Mutational analysis of a nanobody designed against a Selenomonas endonuclease domain

The target was an endonuclease domain-containing protein from an uncultured Selenomonas species.

Target sequence: MRHFRATPYAKARSKELRRDMTASERHLWYDYLSKHTPRFHRQRPIGPYVADFFCPDATLIIELDGDVHGGEAQIQHDDQRTHYLENYGFRIIRFRSKDIFKNFEGICAEIENAIGDPTIKGKRY

Starting nanobody, numbered sequentially along the chain: QVQLVESGGGLVQAGGSLRLSCAASGRSLRNLTFGWFRQAPGKEREFVAAIRWSDGSTYYADSVKGRFTISRDNAKNTVYLQMNSLKPEDTAVYYCAARYYFGDYDDPSYYLYWGQGTQVTVSS

The predicted pose of the binder on its target:
Amino acid sequence: MRHFRATPYAKARSKELRRDMTASERHLWYDYLSKHTPRFHRQRPIGPYVADFFCPDATLIIELDGDVHGGEAQIQHDDQRTHYLENYGFRIIRFRSKDIFKNFEGICAEIENAIGDPTIKGKRY
Amino acid sequence: QVQLVESGGGLVQAGGSLRLSCAASGRSLRNLTFGWFRQAPGKEREFVAAIRWSDGSTYYADSVKGRFTISRDNAKNTVYLQMNSLKPEDTAVYYCAARYYFGDYDDPSYYLYWGQGTQVTVSS
């Protein structure tokens, strides 16, 4: 079992984010992931970053991309985050936040697919 | 993908019994809830019963409580609906369905996977 130390900043940020979850994050967590086997964690600090949802057994990170447009700085930050996490063996799968409400059951099915198939990663939109 | 195949329907006299089966395949069932729905001609699809695969928790429509029992067999990846004390109003096509949403079990819009249905006819 691999353990990744979170920085003190990421730990504090993680606690703040858990208190202020978006509606899409709350829907995915409380209506599916919180009772999932294998287990997910929410707003998990991993190194300098905080993962929206993380399944240790599948080494799978789920991230919900909001409606905010990706400017150049945001694109570079997302690439840096993805590179760091993938370099340490994590897989990142991304969903659009609005699709959590529009296609909830389909999103859950895609998460099940990703757990069962380690080649699945990236944006699912 | 989860595929669902119902069987066990047929013609039975009022007061009789039938057991429906729903064989599931395609992926792990661990995080699914299974439901039985029924639809009589000219009527809307009606919730009958549900079972959560992981822990066997069950839920029933009031109209079938005490007469129908939903169960599952982990080894066979199969959900059952035991129907006792059948009445003519139980006549319908019965559908097996499955969903991931952890909430109200009686809303068919949350069920992602559906079988083709099996006819149950209860004669007087």

All structures and outcomes described here were computed rather than measured, and real binding may differ.

In the Y100R variant, the binder's predicted hold on the target was far weaker than that of the starting design, which served as the first template. Y100, in the binder's CDR3, had packed against target residues Y32, C108, A109 and E112, while its backbone hydrogen-bonded to E105. With arginine there, the complex could not be modelled reliably. A flexible, charged side chain presumably could not reproduce the fit of tyrosine on this partly nonpolar surface, despite the acidic residues nearby.

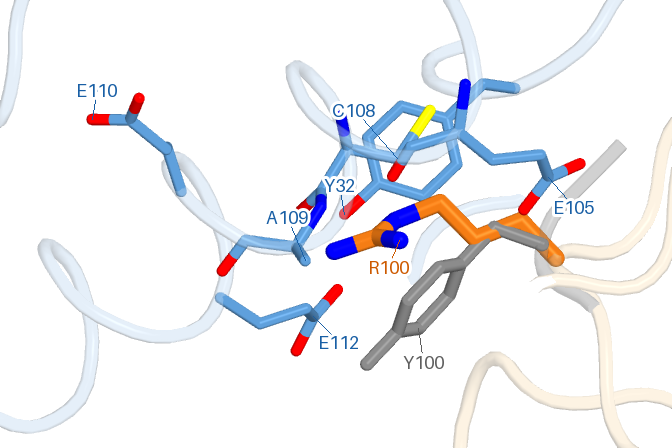
Y100R overlaid on the template's pose near target Y32, E105, C108, A109 and E112, with the old side chain in gray, the new one in orange and target residues in blue. Each close-up shows one of several predicted models, with close polar atoms joined by dashes; only those that persist from model to model count as bonds in the text.

When Y100N was made, recognition of the target was predicted to deteriorate sharply, and no dependable binding arrangement emerged. Asparagine is polar, like the tyrosine hydroxyl, but is short and has no ring. It probably could not span the target surface from Y32 to E112.

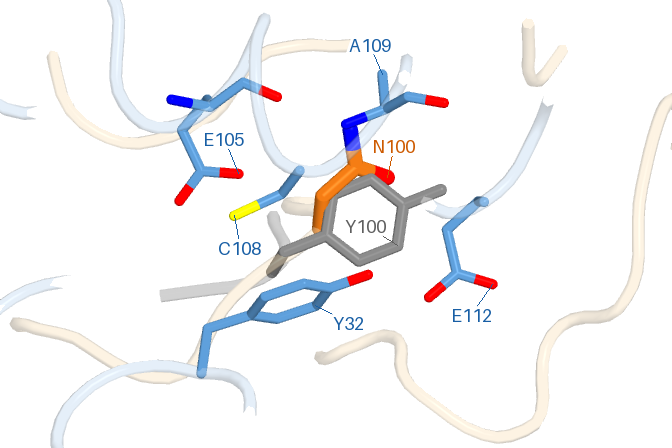
Y100N overlaid on the template's pose, with target Y32, E105, C108, A109 and E112.

Carrying L112D, the binder was expected to attach to the target much less firmly. L112, in CDR3, had rested against the target's E105, and the aspartate variant had no well-defined placement. Losing the nonpolar leucine was a plausible cause, perhaps aggravated by setting a negative charge beside a glutamate.

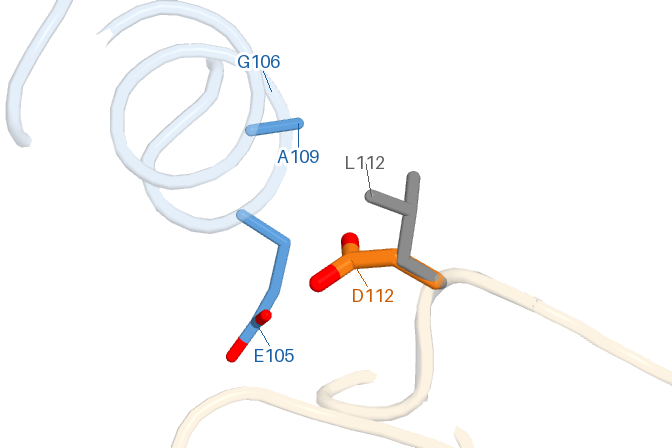
L112D overlaid on the template's pose, with target E105, G106 and A109.

The Y101E variant's predicted engagement with the target faded severely. Y101, also in CDR3, had packed against target H27, D31 and F104 and formed a backbone hydrogen bond to E105. With glutamate, the binder's position became uncertain. Histidine and phenylalanine are natural partners for an aromatic ring, so the loss of that packing probably mattered, and the new charge may also have been unwelcome near D31.

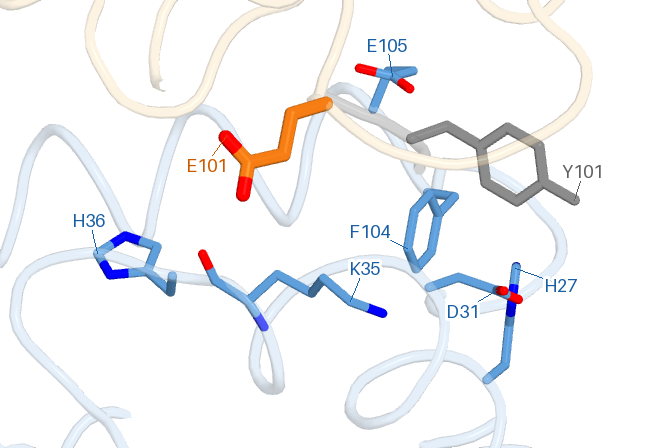
Y101E overlaid on the template's pose, with target residues including H27, D31, F104 and E105.

With the template as the baseline, Y110F lowered predicted affinity for the target. The binder's Y110, in CDR3, had only grazed target E105, yet removing its hydroxyl left the complex without a trustworthy model. So marginal a contact did not explain the result.

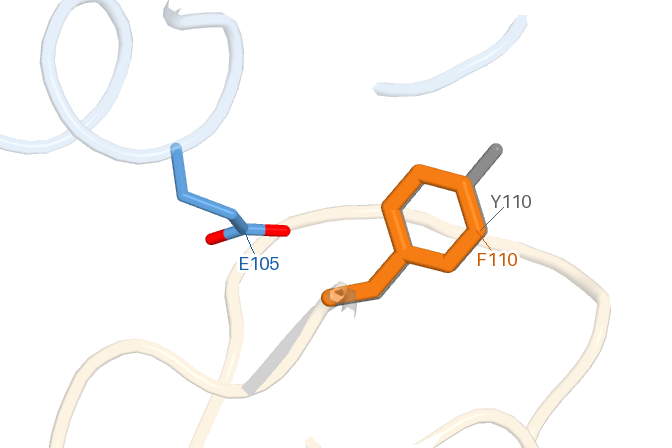
Y110F shown with target E105.

In the Y100F variant, the modelled hold on the target was far weaker. Phenylalanine retained the ring that had lain against target Y32, C108, A109 and E112, but the binder could no longer be placed with confidence. This suggested that the tyrosine hydroxyl mattered as well as the ring. Its role was unclear, since the hydrogen bond from Y100 to E105 involved the backbone.

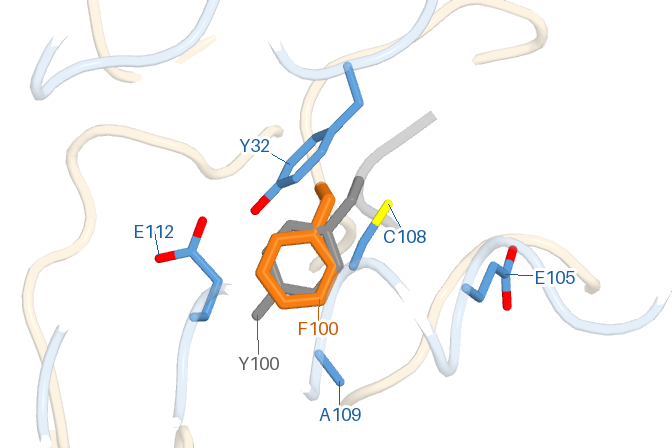
Y100F shown with target Y32, E105, C108, A109 and E112.

When Y110G was made, recognition of the target was predicted to improve. Glycine, like the tyrosine before it, hardly met target E105, and the differences lay elsewhere. The binder's R99, in CDR3, now packed against E105 and formed a salt bridge with it, while R27, in CDR1, lost its hydrogen bond to the backbone of target A109. Removing the side chain, or freeing the backbone, may have let CDR3 settle so that R99 could pair with the glutamate. This variant became the template.

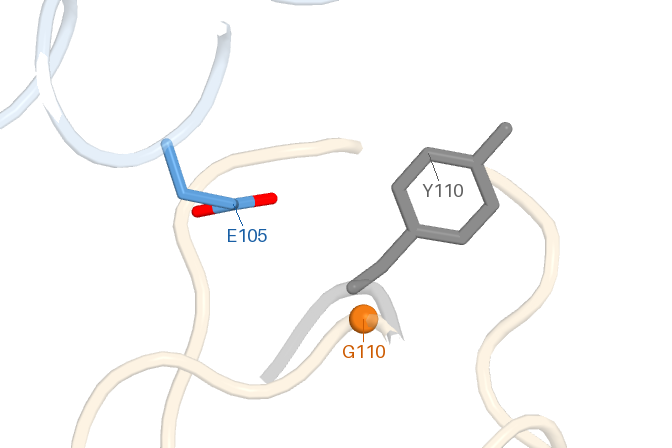
Y110G shown with target E105.

Carrying N31T, the binder was expected to attach much less firmly. N31, in CDR1, had hydrogen-bonded to target H36, E112 and the backbone of T37, and had also packed against H36. The threonine variant yielded no reliable complex. An asparagine amide can donate and accept hydrogen bonds in several directions, and the shorter, branched threonine probably could not link the target's loop and helix in the same way.

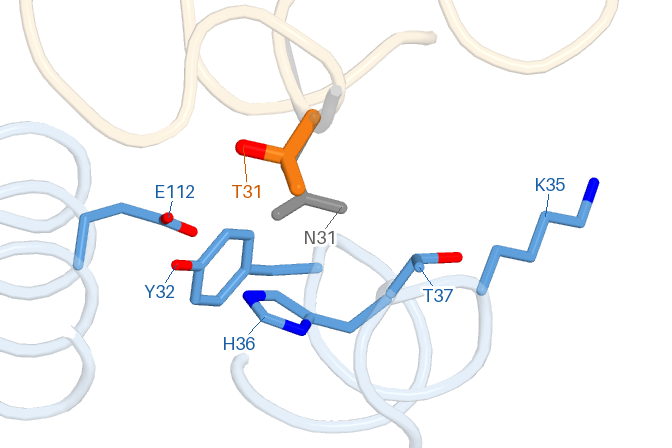
N31T overlaid on the template's pose, with target Y32, K35, H36, T37 and E112.

The G110L variant's computed engagement with the target fell away steeply. The binder's G110 had made only glancing contact with target E105, and with leucine no convincing arrangement was found. A side chain here may have disturbed the CDR3 conformation that glycine allowed. Bulk alone was an insufficient explanation, because the larger tyrosine had been accommodated in the starting design.

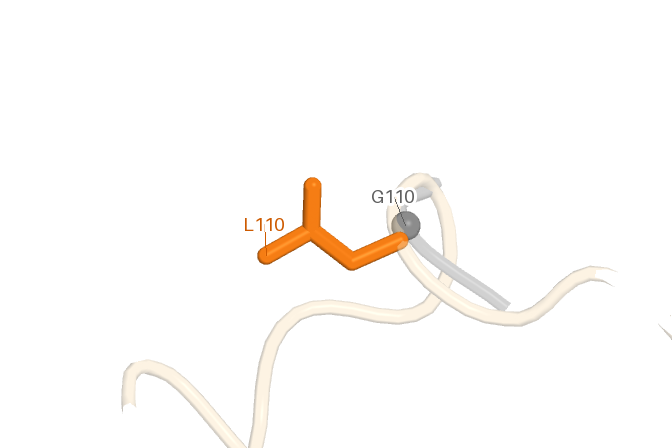
G110L, with no target residue close enough to be drawn.

Relative to the template, Y100K greatly lowered predicted affinity. The packing of the binder's Y100 against target Y32, C108, A109 and E112 gave way to an unresolved placement. As with arginine, a long, positively charged side chain appeared to be no substitute for tyrosine, even with target E105 and E112 close by.

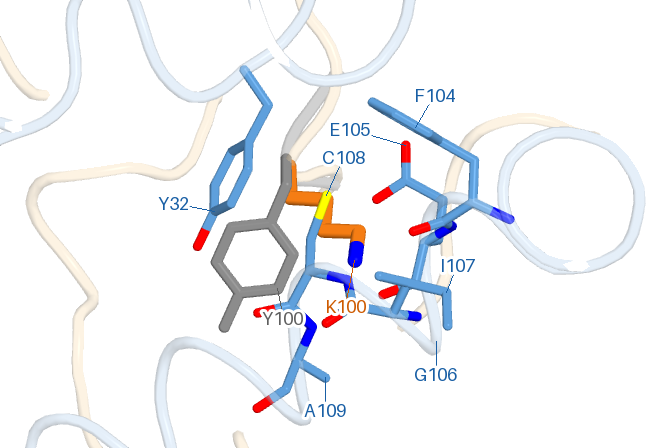
Y100K overlaid on the template's pose, with target residues including Y32, E105, C108 and A109.

In the Y100L variant, the binder's predicted hold was also far weaker, and the model of the complex was unreliable. Leucine might have suited target C108 and A109, but it has neither a flat ring nor a hydroxyl. Together with the other substitutions at this position, the result implied a need for tyrosine's particular combination of shape and polarity.

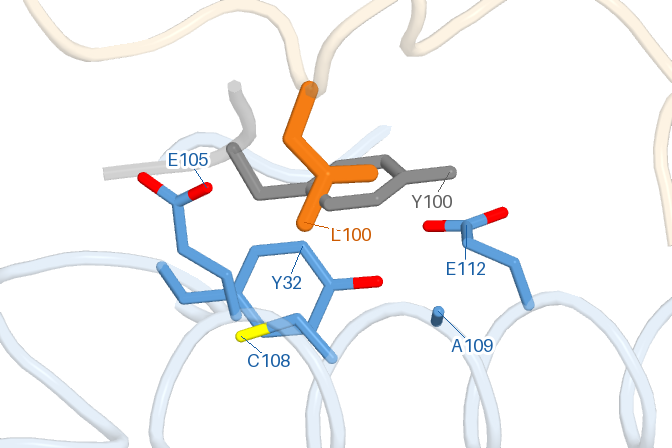
Y100L shown with target Y32, E105, C108, A109 and E112.

When L112S was made, recognition was predicted to deteriorate greatly. The leucine's packing against target E105 was replaced by no dependable arrangement. Because serine is uncharged, repulsion could not account for both this result and that of L112D. The shared loss of a sizeable nonpolar side chain, able to lie along the glutamate's methylene groups or support CDR3 itself, was the likelier reason.

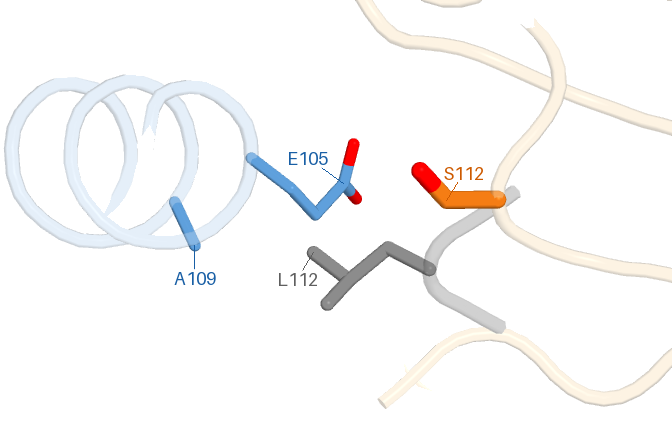
L112S shown with target E105 and A109.

Carrying R30P, the binder was expected to attach more firmly. In the template, R30 of CDR1 had packed against target T37 and hydrogen-bonded to its backbone, whereas proline made no persistent contact. The neighbouring binder residues changed their interactions. S28 gained packing and a hydrogen bond with target E112, and R27 gave up its hydrogen bond to N113 and came to rest against G116. Proline restricts the backbone and may have favored a CDR1 shape better matched to the target helix. R30P joined Y110G in the template.

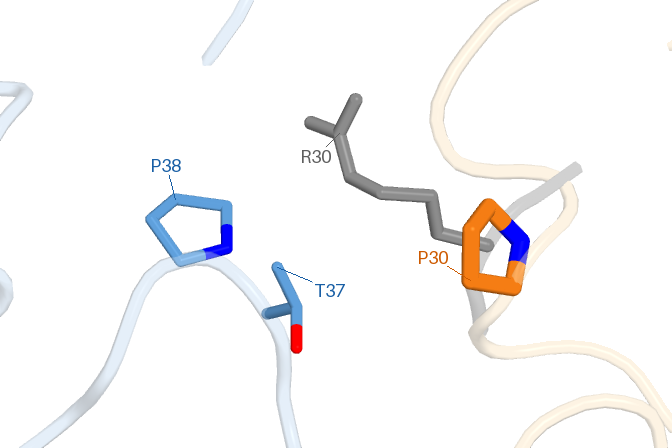
R30P shown with target T37 and P38.

The Y101Q variant's modelled engagement with the target declined drastically. The binder's Y101 had lain against target H27, D31 and F104, and with glutamine the complex was poorly determined. Glutamine resembles glutamate without the charge, so the two outcomes together pointed to loss of the tyrosine's packing as the common cause.

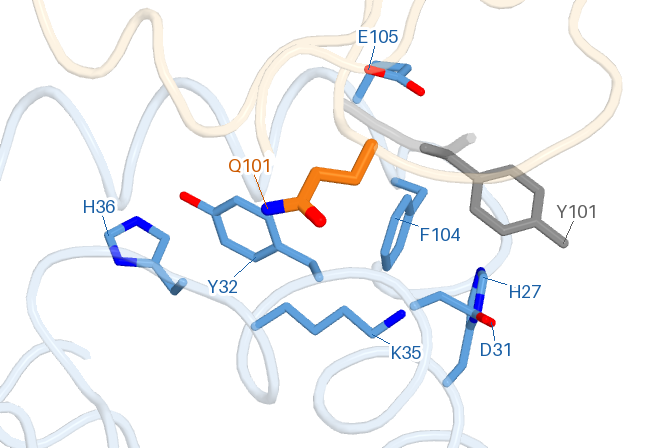
Y101Q overlaid on the template's pose, with target residues including H27, D31, F104 and E105.

Against the template, S28G raised predicted affinity. S28, in CDR1, had packed against and hydrogen-bonded to target E112, which glycine merely brushed, and no new contact appeared elsewhere. The contacts therefore did not explain the gain. Glycine may have permitted a less strained backbone close to the proline at binder position 30. The mutation was carried forward with R30P and Y110G.

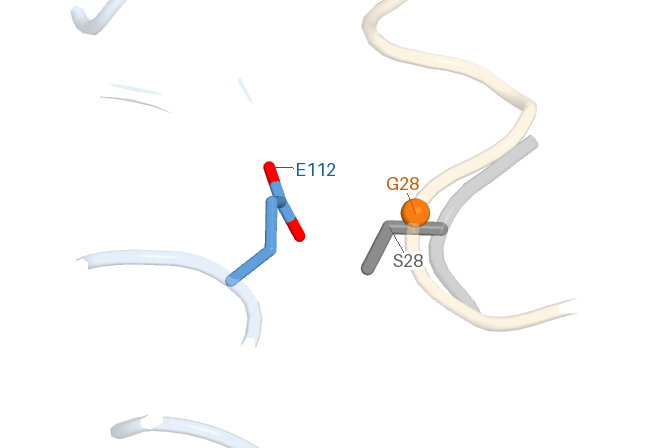
S28G shown with target E112.

In the G110Y variant, which restored the original residue, the predicted hold on the target was weaker. Both residues had minimal contact with target E105. The binder's F102, in CDR3, regained a backbone-to-backbone hydrogen bond with target D31 seen in the starting design, but R99 no longer packed against E105. This supported the inference that position 110 acted indirectly, with glycine helping R99 to lie against the glutamate.

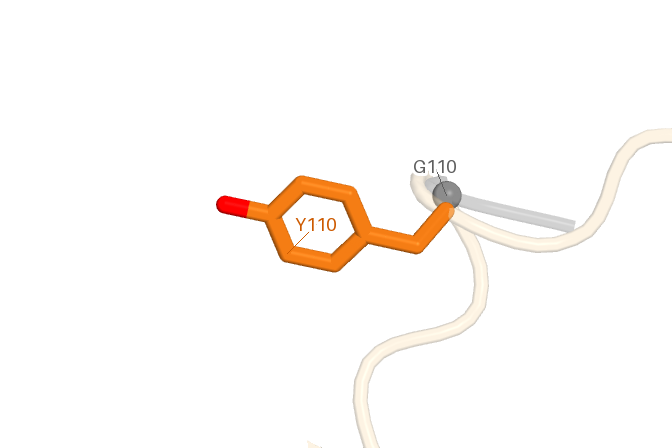
G110Y, with no target residue close enough to be drawn.

When D55R was made, recognition of the target was predicted to deteriorate. D55, in CDR2, had formed a salt bridge with target K35, whereas arginine found no lasting partner. The binder's N31 gained packing against target Y32, which evidently did not compensate. Reversing the charge removed an attraction and probably introduced repulsion from the lysine, so the template kept its aspartate.

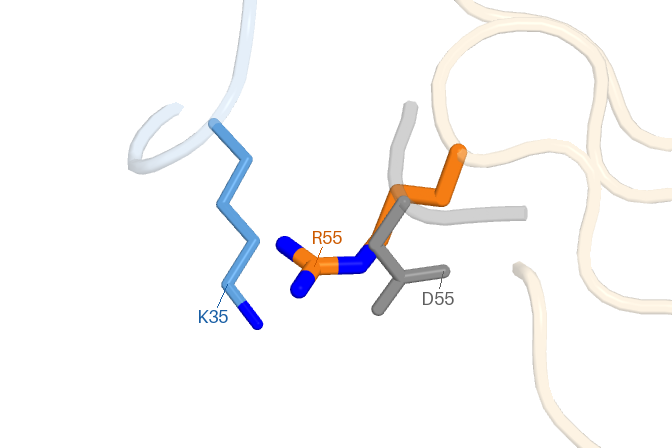
D55R shown with target K35.

The best design overall was S28G+R30P+Y110G. It was predicted to bind far better than the starting nanobody, and its interface was modelled with confidence.

Final sequence: QVQLVESGGGLVQAGGSLRLSCAASGRGLPNLTFGWFRQAPGKEREFVAAIRWSDGSTYYADSVKGRFTISRDNAKNTVYLQMNSLKPEDTAVYYCAARYYFGDYDDPSGYLYWGQGTQVTVSS

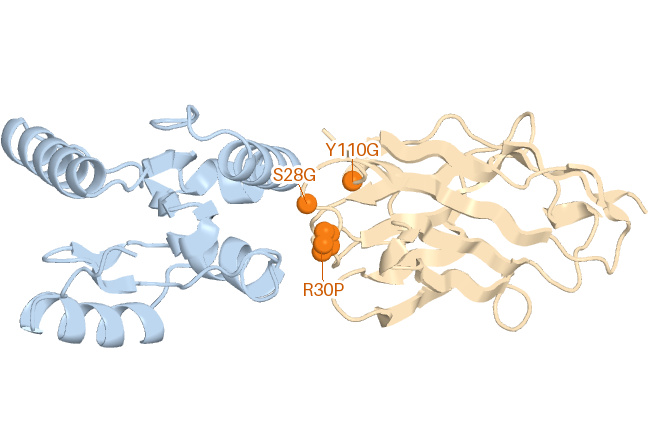
The final complex, with the target in pale blue, the binder in pale orange and the side chains that differ from the start as orange spheres.

Taken together, the predictions favored an interface built on two adjacent CDR3 tyrosines. The binder's Y100 covered target Y32, C108, A109 and E112, its Y101 covered H27, D31 and F104, and both anchored their backbones to E105. Position 100 tolerated none of the replacements tried, not even phenylalanine, and position 101 appeared to need a ring, although only glutamate and glutamine were tested. Target E105 was further enclosed by the nonpolar binder residue L112 and by a salt bridge from R99. In CDR1, the amide of N31 was favored for bridging target H36, T37 and E112, while R27 made a peripheral contact with G116. In CDR2, the acidic D55 suited target K35, which already had the binder's like-charged R52 nearby.

The predicted gains came from glycine at binder positions 28 and 110 and proline at 30, residues that scarcely contacted the target and probably acted through loop shape. The predictions thus favored keeping the central side chains while adjusting the backbone around them. They disfavored replacing either tyrosine, placing a small polar or acidic residue at 112, substituting threonine at 31, putting a bulky side chain at 110, or presenting a positive charge to target K35 from position 55.